The target is a putative Ram signaling pathway protein from Botryosphaeriaceae, and the sequence shown may be one domain of it. The binder is a nanobody. Every structure and every effect on binding here is computed: plausible estimates from a structure prediction model, not laboratory results.

Target sequence: MSEDRPPLSDDEVVALVRKTIEQAREDTTRRTEPDVVKDLAQPGITIDLGHHALRRLPEEVIDIIKADIERLALSHNSFNTLPLRMSECVRLRYLNVRYNALREFPPAILQLPTLEILDVSKNKIREIPEEISNLTSLKVLAIQRNRIERLPVCIGDISSLHMLKLDGNPVVFPPPEICSIKDKAPAPSGDNERDALITTQVKRYLRQVATRERLKVESEGDSR

Starting binder sequence: QVQLQESGGGLVQPGGSLRLSCAASGRISKDGEMSWFRQAPGKEREFVAVALRKFNSAFYADSVQGRFTVSRDDAKNTVYLQMNSLKPEDTAVYYCAINQGEFAGGRPDYWGQGTQVTVSS

Predicted complex (target, then binder):
Amino acid sequence: MSEDRPPLSDDEVVALVRKTIEQAREDTTRRTEPDVVKDLAQPGITIDLGHHALRRLPEEVIDIIKADIERLALSHNSFNTLPLRMSECVRLRYLNVRYNALREFPPAILQLPTLEILDVSKNKIREIPEEISNLTSLKVLAIQRNRIERLPVCIGDISSLHMLKLDGNPVVFPPPEICSIKDKAPAPSGDNERDALITTQVKRYLRQVATRERLKVESEGDSR
Amino acid sequence: QVQLQESGGGLVQPGGSLRLSCAASGRISKDGEMSWFRQAPGKEREFVAVALRKFNSAFYADSVQGRFTVSRDDAKNTVYLQMNSLKPEDTAVYYCAINQGEFAGGRPDYWGQGTQVTVSS
Repeated sequence: MSEDRPPLSDDEVVALVRKTIEQAREDTTRRTEPDVVKDLAQPGITIDLGHHALRRLPEEVIDIIKADIERLALSHNSFNTLPLRMSECVRLRYLNVRYNALREFPPAILQLPTLEILDVSKNKIREIPEEISNLTSLKVLAIQRNRIERLPVCIGDISSLHMLKLDGNPVVFPPPEICSIKDKAPAPSGDNERDALITTQVKRYLRQVATRERLKVESEGDSR
Repeated sequence: QVQLQESGGGLVQPGGSLRLSCAASGRISKDGEMSWFRQAPGKEREFVAVALRKFNSAFYADSVQGRFTVSRDDAKNTVYLQMNSLKPEDTAVYYCAINQGEFAGGRPDYWGQGTQVTVSS
């Protein structure tokens, strides 16, 4: 992260968001007839705020985007957390917070059941909370290059999750051999197919652990 | 510069299927997104689908979810839209679009000329 460039002010961030929305609407409304079809839900919007040395999102930004935001990029900034009001973004399906300074998994993200793709790679996150299971639509979880030592067992039960990217973490649970492909013959189509196979392997392992723990509790009759 | 050529449009009966193709000439960044939009008569241009290389994933507008499938062949710089269970409201000009960015931001950098799809009995 360069210290040569000052972060945008709150007013500058708001102005950038409004400009982005205005330009997107101009691109989608190129027709001669006015507003004939206003009776349907507004199209979702996509906002890219990457590479702006941001440390926070102004509250006004949330007010502007919350009803319609579907894809939000905050990549390559200096966020150490995300605002709790992100949970108000009820249409959010894609969130990219790659290359930031997150030390904890942002709590607001755990209240976004519409979220399908989450990229928090290249941060300083240490734990994935159990509440990750609240993300019932989650298909992709990119957590590579963080400080994560343990994955919660509930990840095995997120049926929608098909792509878990976890390279570059000090993972001790699941065991490291579960988090990699034992066969040295790499697939020719690259990292995504490799990571999909690893995801299947990790989820299977975690489900087996969950089952073993459930059976152990039942057989012992002990509640701790 | 990137140039986009759509093909595969036409007239089809309700319940039918159609496959659109869009070939890109020129350089697409490795993080580039290839997408489909459509514009029906009297309506605004709307998002239909996007193919994400980064995650081998796709997003769809709610109106087409479960009926349309987007895919890409990166070796050919081509994106496809398989449209099944077509309805009269799918009648539109379909546009291919490309965004040259790690995260697309949703605003395409390049647009094709469009191909007409008409669904009528």

Residues are numbered sequentially along each chain.

In the starting model, the nanobody sits across several strands of the target and reaches nearby helices and loops. CDR2 supplies much of the contact. Its F55 packs on the target's I117, D119, V140 and K165, its F59 covers R71, R93, Y94, E116 and I117, and its K54 forms a salt bridge with D119. In CDR1, E33 pairs with the target's R71. In CDR3, F103 packs on T46, D48, R71, A73 and Y94, while R107 pairs with D27.

### S57N and E102V

What happens if two lightly placed residues change together? In CDR2, the binder's S57 makes slight contact with the target's I117 and V140. In CDR3, E102 lies near R98. The mutations are S57N and E102V.

The pair is expected to hurt binding badly, so the starting design remains the parent sequence. The model places neither new side chain with confidence. Valine does remove a negative charge near R98, which may contribute, but the two effects cannot be separated.

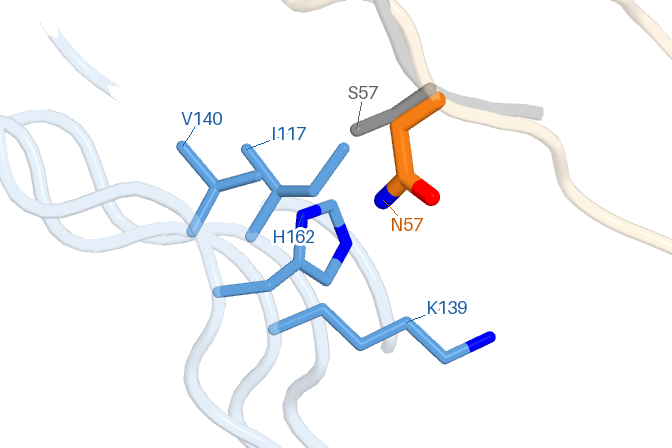
Close-up of S57N, with the old side chain gray, the new one orange and the target's I117, K139, V140 and H162 blue. In every panel, a dashed line is a polar contact in that particular model; only those that persist from model to model count as bonds in the text.

### A104G

Can removing a single methyl group matter? A104, in CDR3, makes only slight contact with the target's R71. The mutation A104G leaves no side chain there.

There is a predicted gain in affinity, and A104G is carried forward into the parent sequence. G104 itself has no steady contact, but the whole pose shifts: F55 now also packs on M163, and D62 forms a salt bridge with R91. K54 moves away from the like-charged R98 but loses its backbone hydrogen bond to N192. These contacts do not clearly explain the gain.

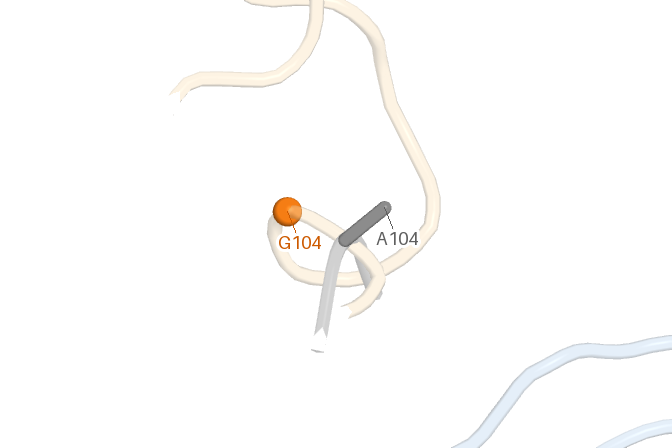
Close-up of A104G, with the old binder laid onto the new pose and no target residue close enough to be drawn.

### F59S

How much does the large ring at position 59 do? In CDR2, F59 packs on the target's R71, R93, Y94, E116 and I117. The mutation F59S puts a small polar side chain in its place.

Predicted affinity is much lower, and the parent sequence is unchanged. S59 only grazes R71. The pose shifts, and new contacts such as E44 with R25 and L52 with Y94 do not make up for the loss. Serine is probably too small and polar to replace the packing.

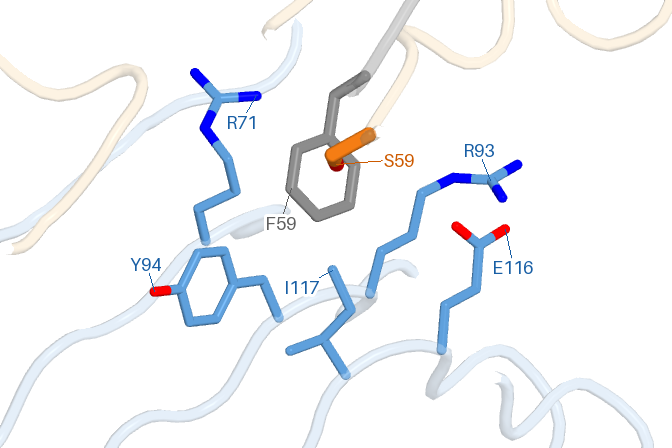
Close-up of F59S with the target's R71, R93, Y94, E116 and I117.

### N56G and F59V

Would a smaller but still greasy residue serve at position 59, with a neighbor trimmed too? In CDR2, N56 packs on and hydrogen-bonds to the target's N192, and F59 has the broad packing just described. The mutations are N56G and F59V.

This variant is expected to be a far weaker binder, so the parent sequence stays. G56 lies only loosely near H162, M163 and N192, while V59 keeps R93 and I117 but loses R71, Y94 and E116. Valine's smaller size may leave part of the surface uncovered, though N56G could share the blame.

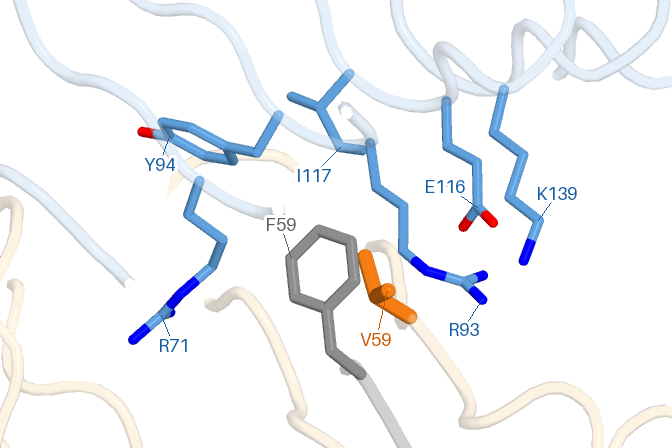
Close-up of F59V with the target's R71, R93, Y94, E116, I117 and K139.

### F59W, F103Y and G106R

Do bigger side chains bring more contact? F59 packs as before. In CDR3, F103 covers the target's T46, I47, D48, R71, L72, A73 and Y94, and G106 lies lightly against A24 and T46. The mutations F59W, F103Y and G106R enlarge all three.

A large predicted loss follows, and the parent sequence holds. None of the three new residues is placed reliably. Added bulk in already occupied spots is a plausible cause, but the variant cannot show which mutation matters most.

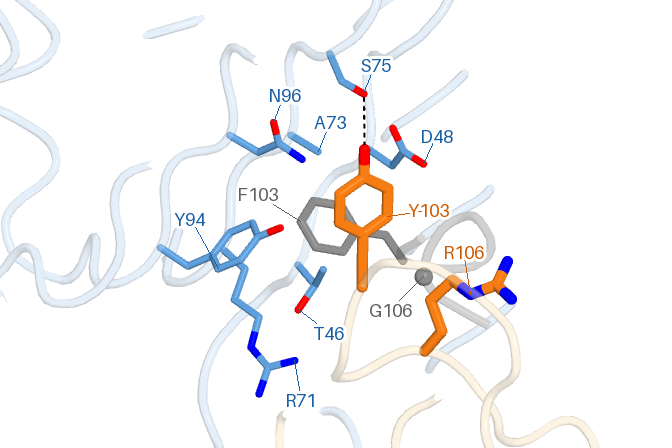
Close-up of F103Y and G106R with the target's T46, D48, R71, A73, S75, Y94 and N96.

### K54I

Does the charge at position 54 matter? In CDR2, K54 forms a salt bridge with the target's D119 and a hydrogen bond to Y94. The mutation K54I replaces it with an uncharged, greasy side chain.

It is expected to hurt binding severely, and the parent sequence does not change. The model finds no dependable position for I54. Isoleucine cannot pair with the acidic D119, which is the likely reason.

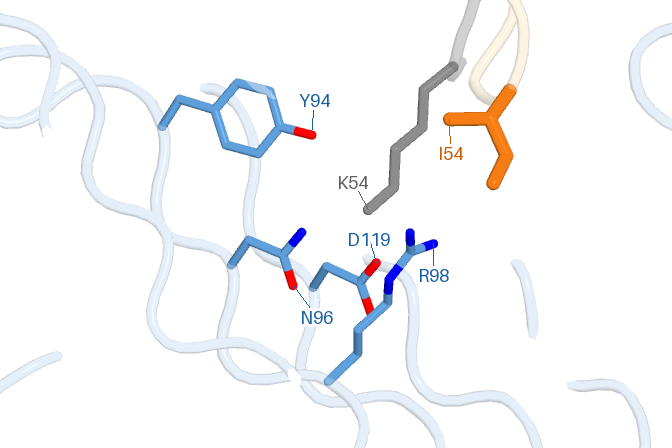
Close-up of K54I with the target's Y94, N96, R98 and D119.

### E102D

Is a negative charge enough at position 102, or does length count? In CDR3, E102 hydrogen-bonds to the target's Y94 and N96. The mutation E102D keeps the charge on a shorter side chain.

The prediction is a clear loss, though not a drastic one, so the parent sequence stays. D102 keeps the bond to N96 but not the one to Y94. Elsewhere, F55 loses M163 and D62 loses its salt bridge with R91. The shorter reach of aspartate probably contributes.

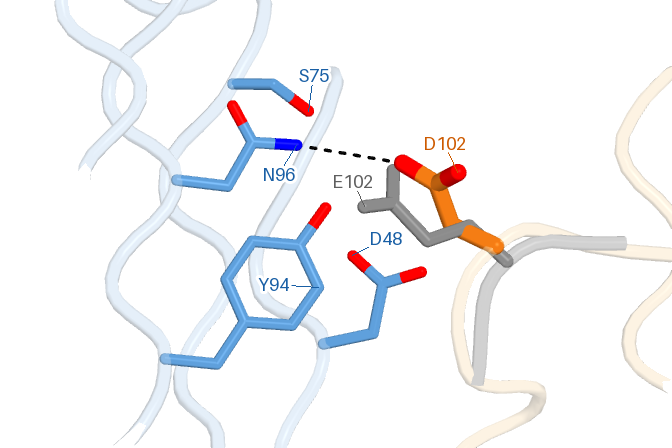
Close-up of E102D with the target's D48, S75, Y94 and N96.

### F55Y and N56G

What does a hydroxyl group add to the ring at position 55, with glycine beside it? In CDR2, F55 packs on the target's I117, D119, V140, A142, M163 and K165, and N56 packs on and hydrogen-bonds to N192. The mutations are F55Y and N56G.

Together they are expected to help, and both join A104G in the parent sequence. Y55 still packs on I117, D119, V140 and A142, adds Y94, and hydrogen-bonds to D119. The pose shifts, and S57 gains a hydrogen bond to H162. Tyrosine's mix of ring and polar group seems to suit this spot, although the share due to N56G is unknown.

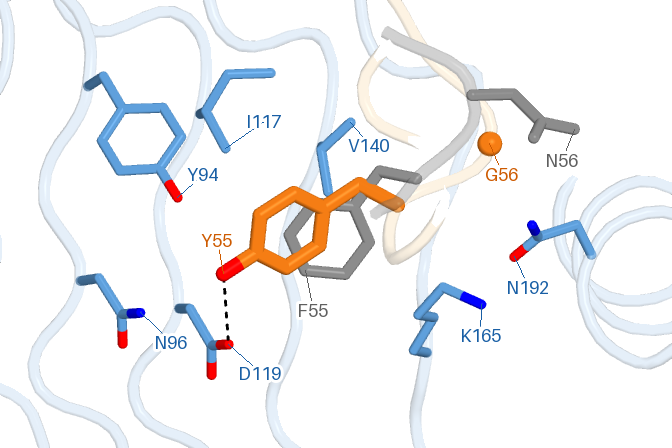
Close-up of F55Y and N56G with the target's Y94, N96, I117, D119, V140, K165 and N192.

### F59L, F103V and G106S

Can two rings be exchanged for smaller greasy side chains? In the shifted pose, F59 packs only on the target's R71 and R93, F103 packs on T46, D48, R71, L72, A73 and Y94, and G106 lies near T46. The mutations are F59L, F103V and G106S.

Predicted affinity is higher, and all three are carried forward. L59 packs on R71, Y94, E116 and I117. V103 keeps just A73 and Y94. S106 packs on A24 and hydrogen-bonds to the backbone of T46, while E102 now bonds to S75. The better-spread packing of L59 and the new polar contacts may outweigh what V103 gives up, but no mutation is tested alone.

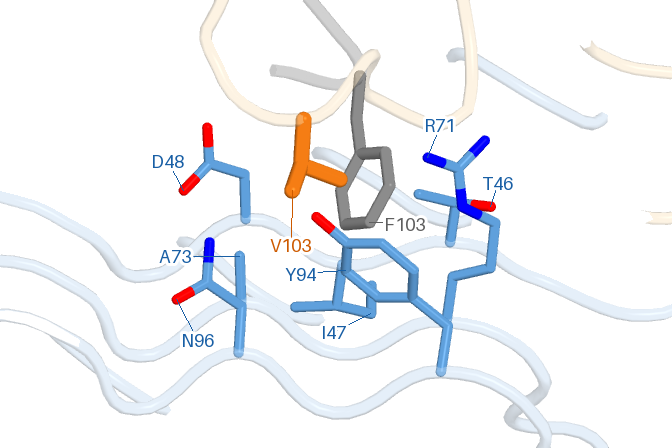
Close-up of F103V with the target's T46, I47, D48, R71, A73, Y94 and N96.

### S57M and E102Y

Could more packing replace two hydrogen bonds? In CDR2, S57 bonds to the target's H162, and in CDR3, E102 bonds to S75. The mutations are S57M and E102Y.

The variant is expected to be much weaker, leaving the parent sequence as it was. M57 packs on I117, K139 and V140, and Y102 packs on H51, but both original bonds vanish. A58 also loses its backbone bond to K139. The extra packing apparently does not compensate for the lost polar contacts.

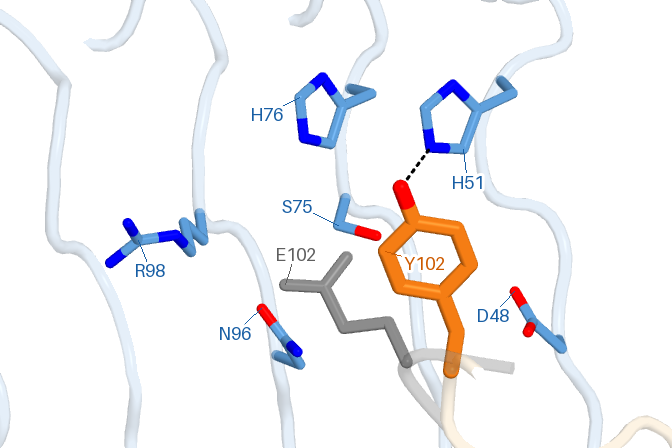
Close-up of E102Y with the target's D48, H51, S75, H76, N96 and R98.

### Y55R, A58V and E102D

What if position 55 becomes a long positive chain? Y55 packs on the target's Y94, I117, D119, V140 and A142 and hydrogen-bonds to D119. A58, also in CDR2, makes a backbone hydrogen bond to K139, and E102 bonds to S75. The mutations are Y55R, A58V and E102D.

The predicted loss is large, and nothing is carried forward. All three new residues lack a trustworthy placement. Losing the aromatic ring at position 55 may matter, but the combination hides each mutation's share.

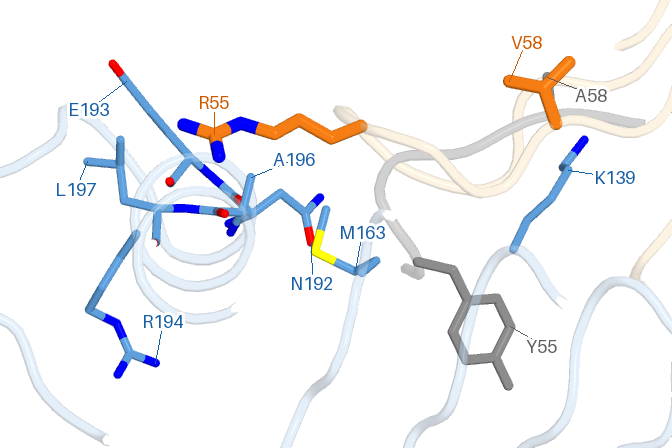
Close-up of Y55R and A58V, with the variant laid onto the earlier design's pose and the target's K139, M163, N192, E193, R194, A196 and L197 drawn.

### G56N

Does asparagine fit at position 56 now that its surroundings have changed? G56, in CDR2, makes only light contact with the target's H162, M163 and N192. The mutation G56N restores the starting residue.

Predicted affinity is lower, by a clear but not extreme margin, and glycine stays in the parent sequence. N56 actually packs on M163 and N192, while L59 loses Y94. The added local contact does not explain the loss; the weakened packing of L59 may be part of it.

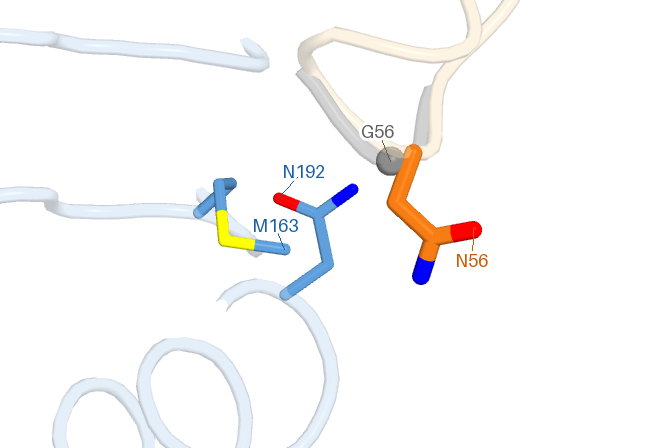
Close-up of G56N with the target's M163 and N192.

### Y55N

Can a small polar side chain stand in for tyrosine at position 55? Y55 packs on the target's Y94, I117, D119, V140 and A142, with a hydrogen bond to D119. The mutation Y55N is made alone.

It is expected to hurt binding greatly, so Y55 remains. N55 has no position the model trusts. Asparagine is polar but has no ring, and it is probably too small to cover the same surface.

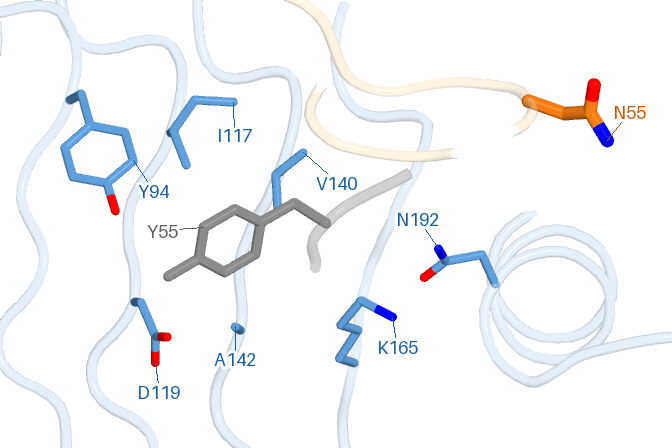
Close-up of Y55N, with the variant laid onto the earlier design's pose and the target's Y94, I117, D119, V140, A142, K165 and N192 drawn.

### A58P and L59Y

Would a ring work at position 59 again, next to a proline? A58 holds the target's K139 through its backbone, and L59 packs on R71, Y94, E116 and I117. The mutations are A58P and L59Y.

A steep predicted loss results, and the parent sequence is kept. Y59 packs on R71, R93 and I117 and hydrogen-bonds to E70 and R93, yet P58 has no lasting contact. The pose shifts, costing E102 its bond to S75 and V103 its packing on Y94. The lost backbone bond at position 58 is one likely factor.

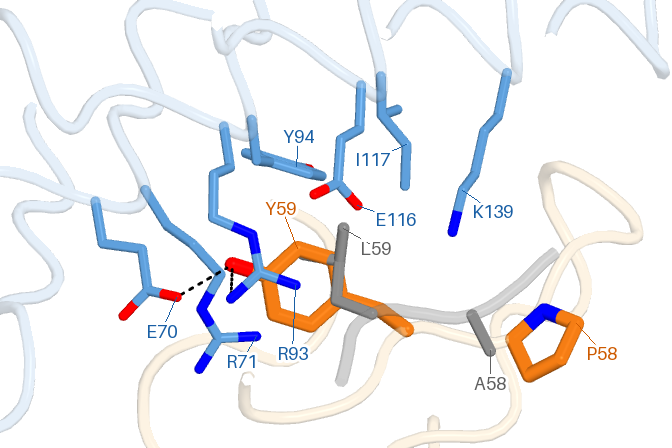
Close-up of L59Y and A58P with the target's E70, R71, R93, Y94, E116, I117 and K139.

### S57L and L59R

What if the greasy and polar characters of two nearby positions are swapped? S57 hydrogen-bonds to the target's H162, and L59 packs on R71, Y94, E116 and I117. The mutations are S57L and L59R.

This variant is predicted to bind far more weakly, and the parent sequence stands. Neither new side chain settles into a reliable position. Arginine brings positive charge close to the target's R71 and R93, a likely source of repulsion, though S57L may also cost affinity.

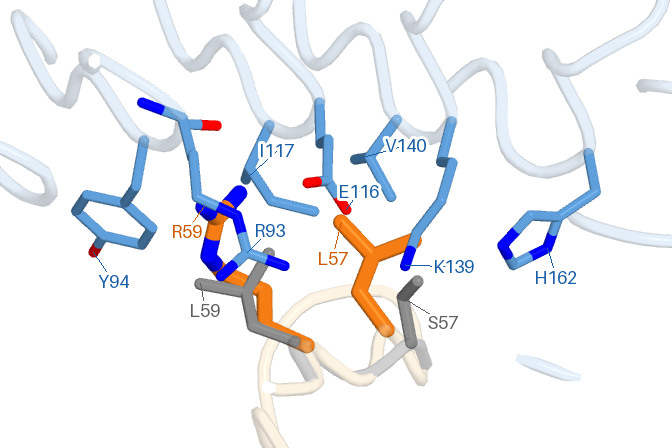
Close-up of L59R and S57L, with the variant laid onto the earlier design's pose and the target's R93, Y94, E116, I117, K139, V140 and H162 drawn.

### K54R, L59H and V103L

Are close substitutes good enough? K54 forms a salt bridge with the target's D119 and packs on R98, L59 has its usual greasy contacts, and V103 packs on A73 and Y94. The mutations are K54R, L59H and V103L.

The expected outcome is a marked weakening, so the parent sequence is untouched. R54 stays near the like-charged R98 without the salt bridge to D119. H59 packs on R71 and R93 and bonds to E70, but loses Y94, E116 and I117. L103 keeps both of V103's partners. The lost salt bridge and lost packing are both plausible causes.

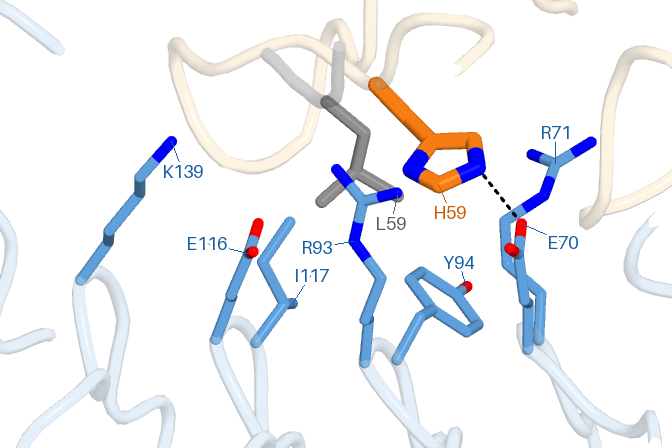
Close-up of L59H with the target's E70, R71, R93, Y94, E116, I117 and K139.

### L52D, G104V and R107K

How do a new charge, an added side chain and a swapped one combine? In CDR2, L52 packs on the target's I117. In CDR3, G104 lies lightly by T46, and R107 by Q23 and D27. The mutations are L52D, G104V and R107K.

Together they bring a large predicted loss, and the parent sequence stands. D52 and K107 make no steady contact, while V104 packs on Y94. The pose shifts, and L59 loses R71 and Y94. Charged aspartate is a poor match for greasy I117, which probably contributes.

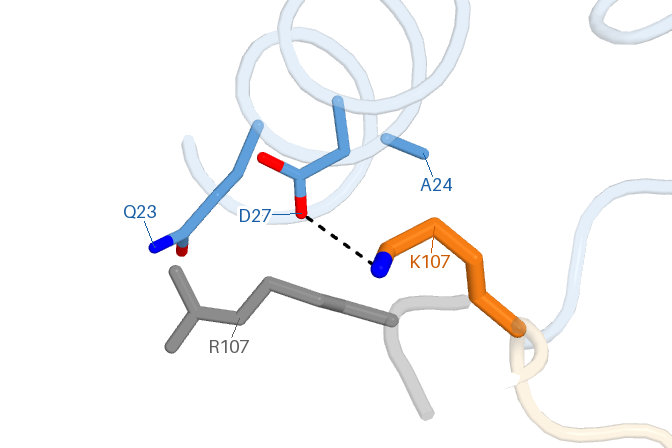
Close-up of R107K with the target's Q23, A24 and D27.

The overall best design by prediction carries F55Y, N56G, F59L, F103V, A104G and G106S, and is expected to bind far more strongly than the start.

Final binder sequence: QVQLQESGGGLVQPGGSLRLSCAASGRISKDGEMSWFRQAPGKEREFVAVALRKYGSALYADSVQGRFTVSRDDAKNTVYLQMNSLKPEDTAVYYCAINQGEVGGSRPDYWGQGTQVTVSS

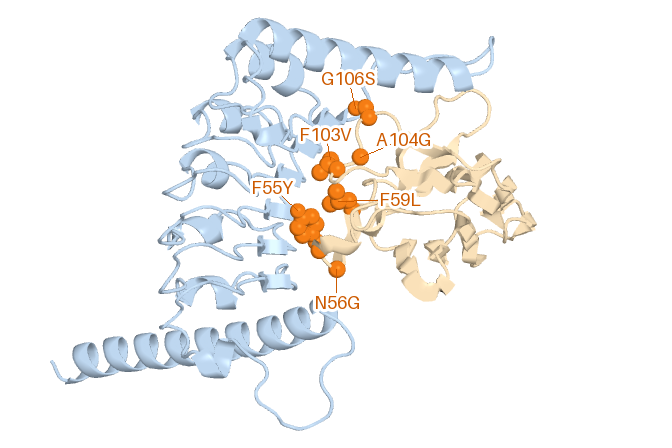
The whole final complex, with the target pale blue, the binder pale orange and the side chains that differ from the start shown as orange spheres.

### What this target wants from a binder

The predictions favor a CDR2 that combines greasy packing with well-placed polar contacts. Position 55 wants an aromatic ring, with tyrosine able to reach D119 as well; asparagine alone is expected to fail. Position 54 wants lysine for D119, since isoleucine alone is costly and arginine does poorly in company. Position 59 wants a greasy side chain of sufficient size. Leucine is favored in the final setting, serine alone is heavily penalized, and valine, tryptophan, tyrosine, histidine and arginine all appear in losing combinations.

Glycine is preferred at position 56 once Y55 is present. S57, A58 and L52 look worth keeping, though their replacements are tested only alongside other mutations. In CDR3, glutamate at position 102 is favored over the shorter aspartate, and glycine over alanine at position 104. V103 and S106 belong to a successful trio, so their separate value is uncertain.

The main things to avoid are losing the partner of D119, placing small polar residues where broad packing is needed, and assuming that more contact always means stronger predicted binding.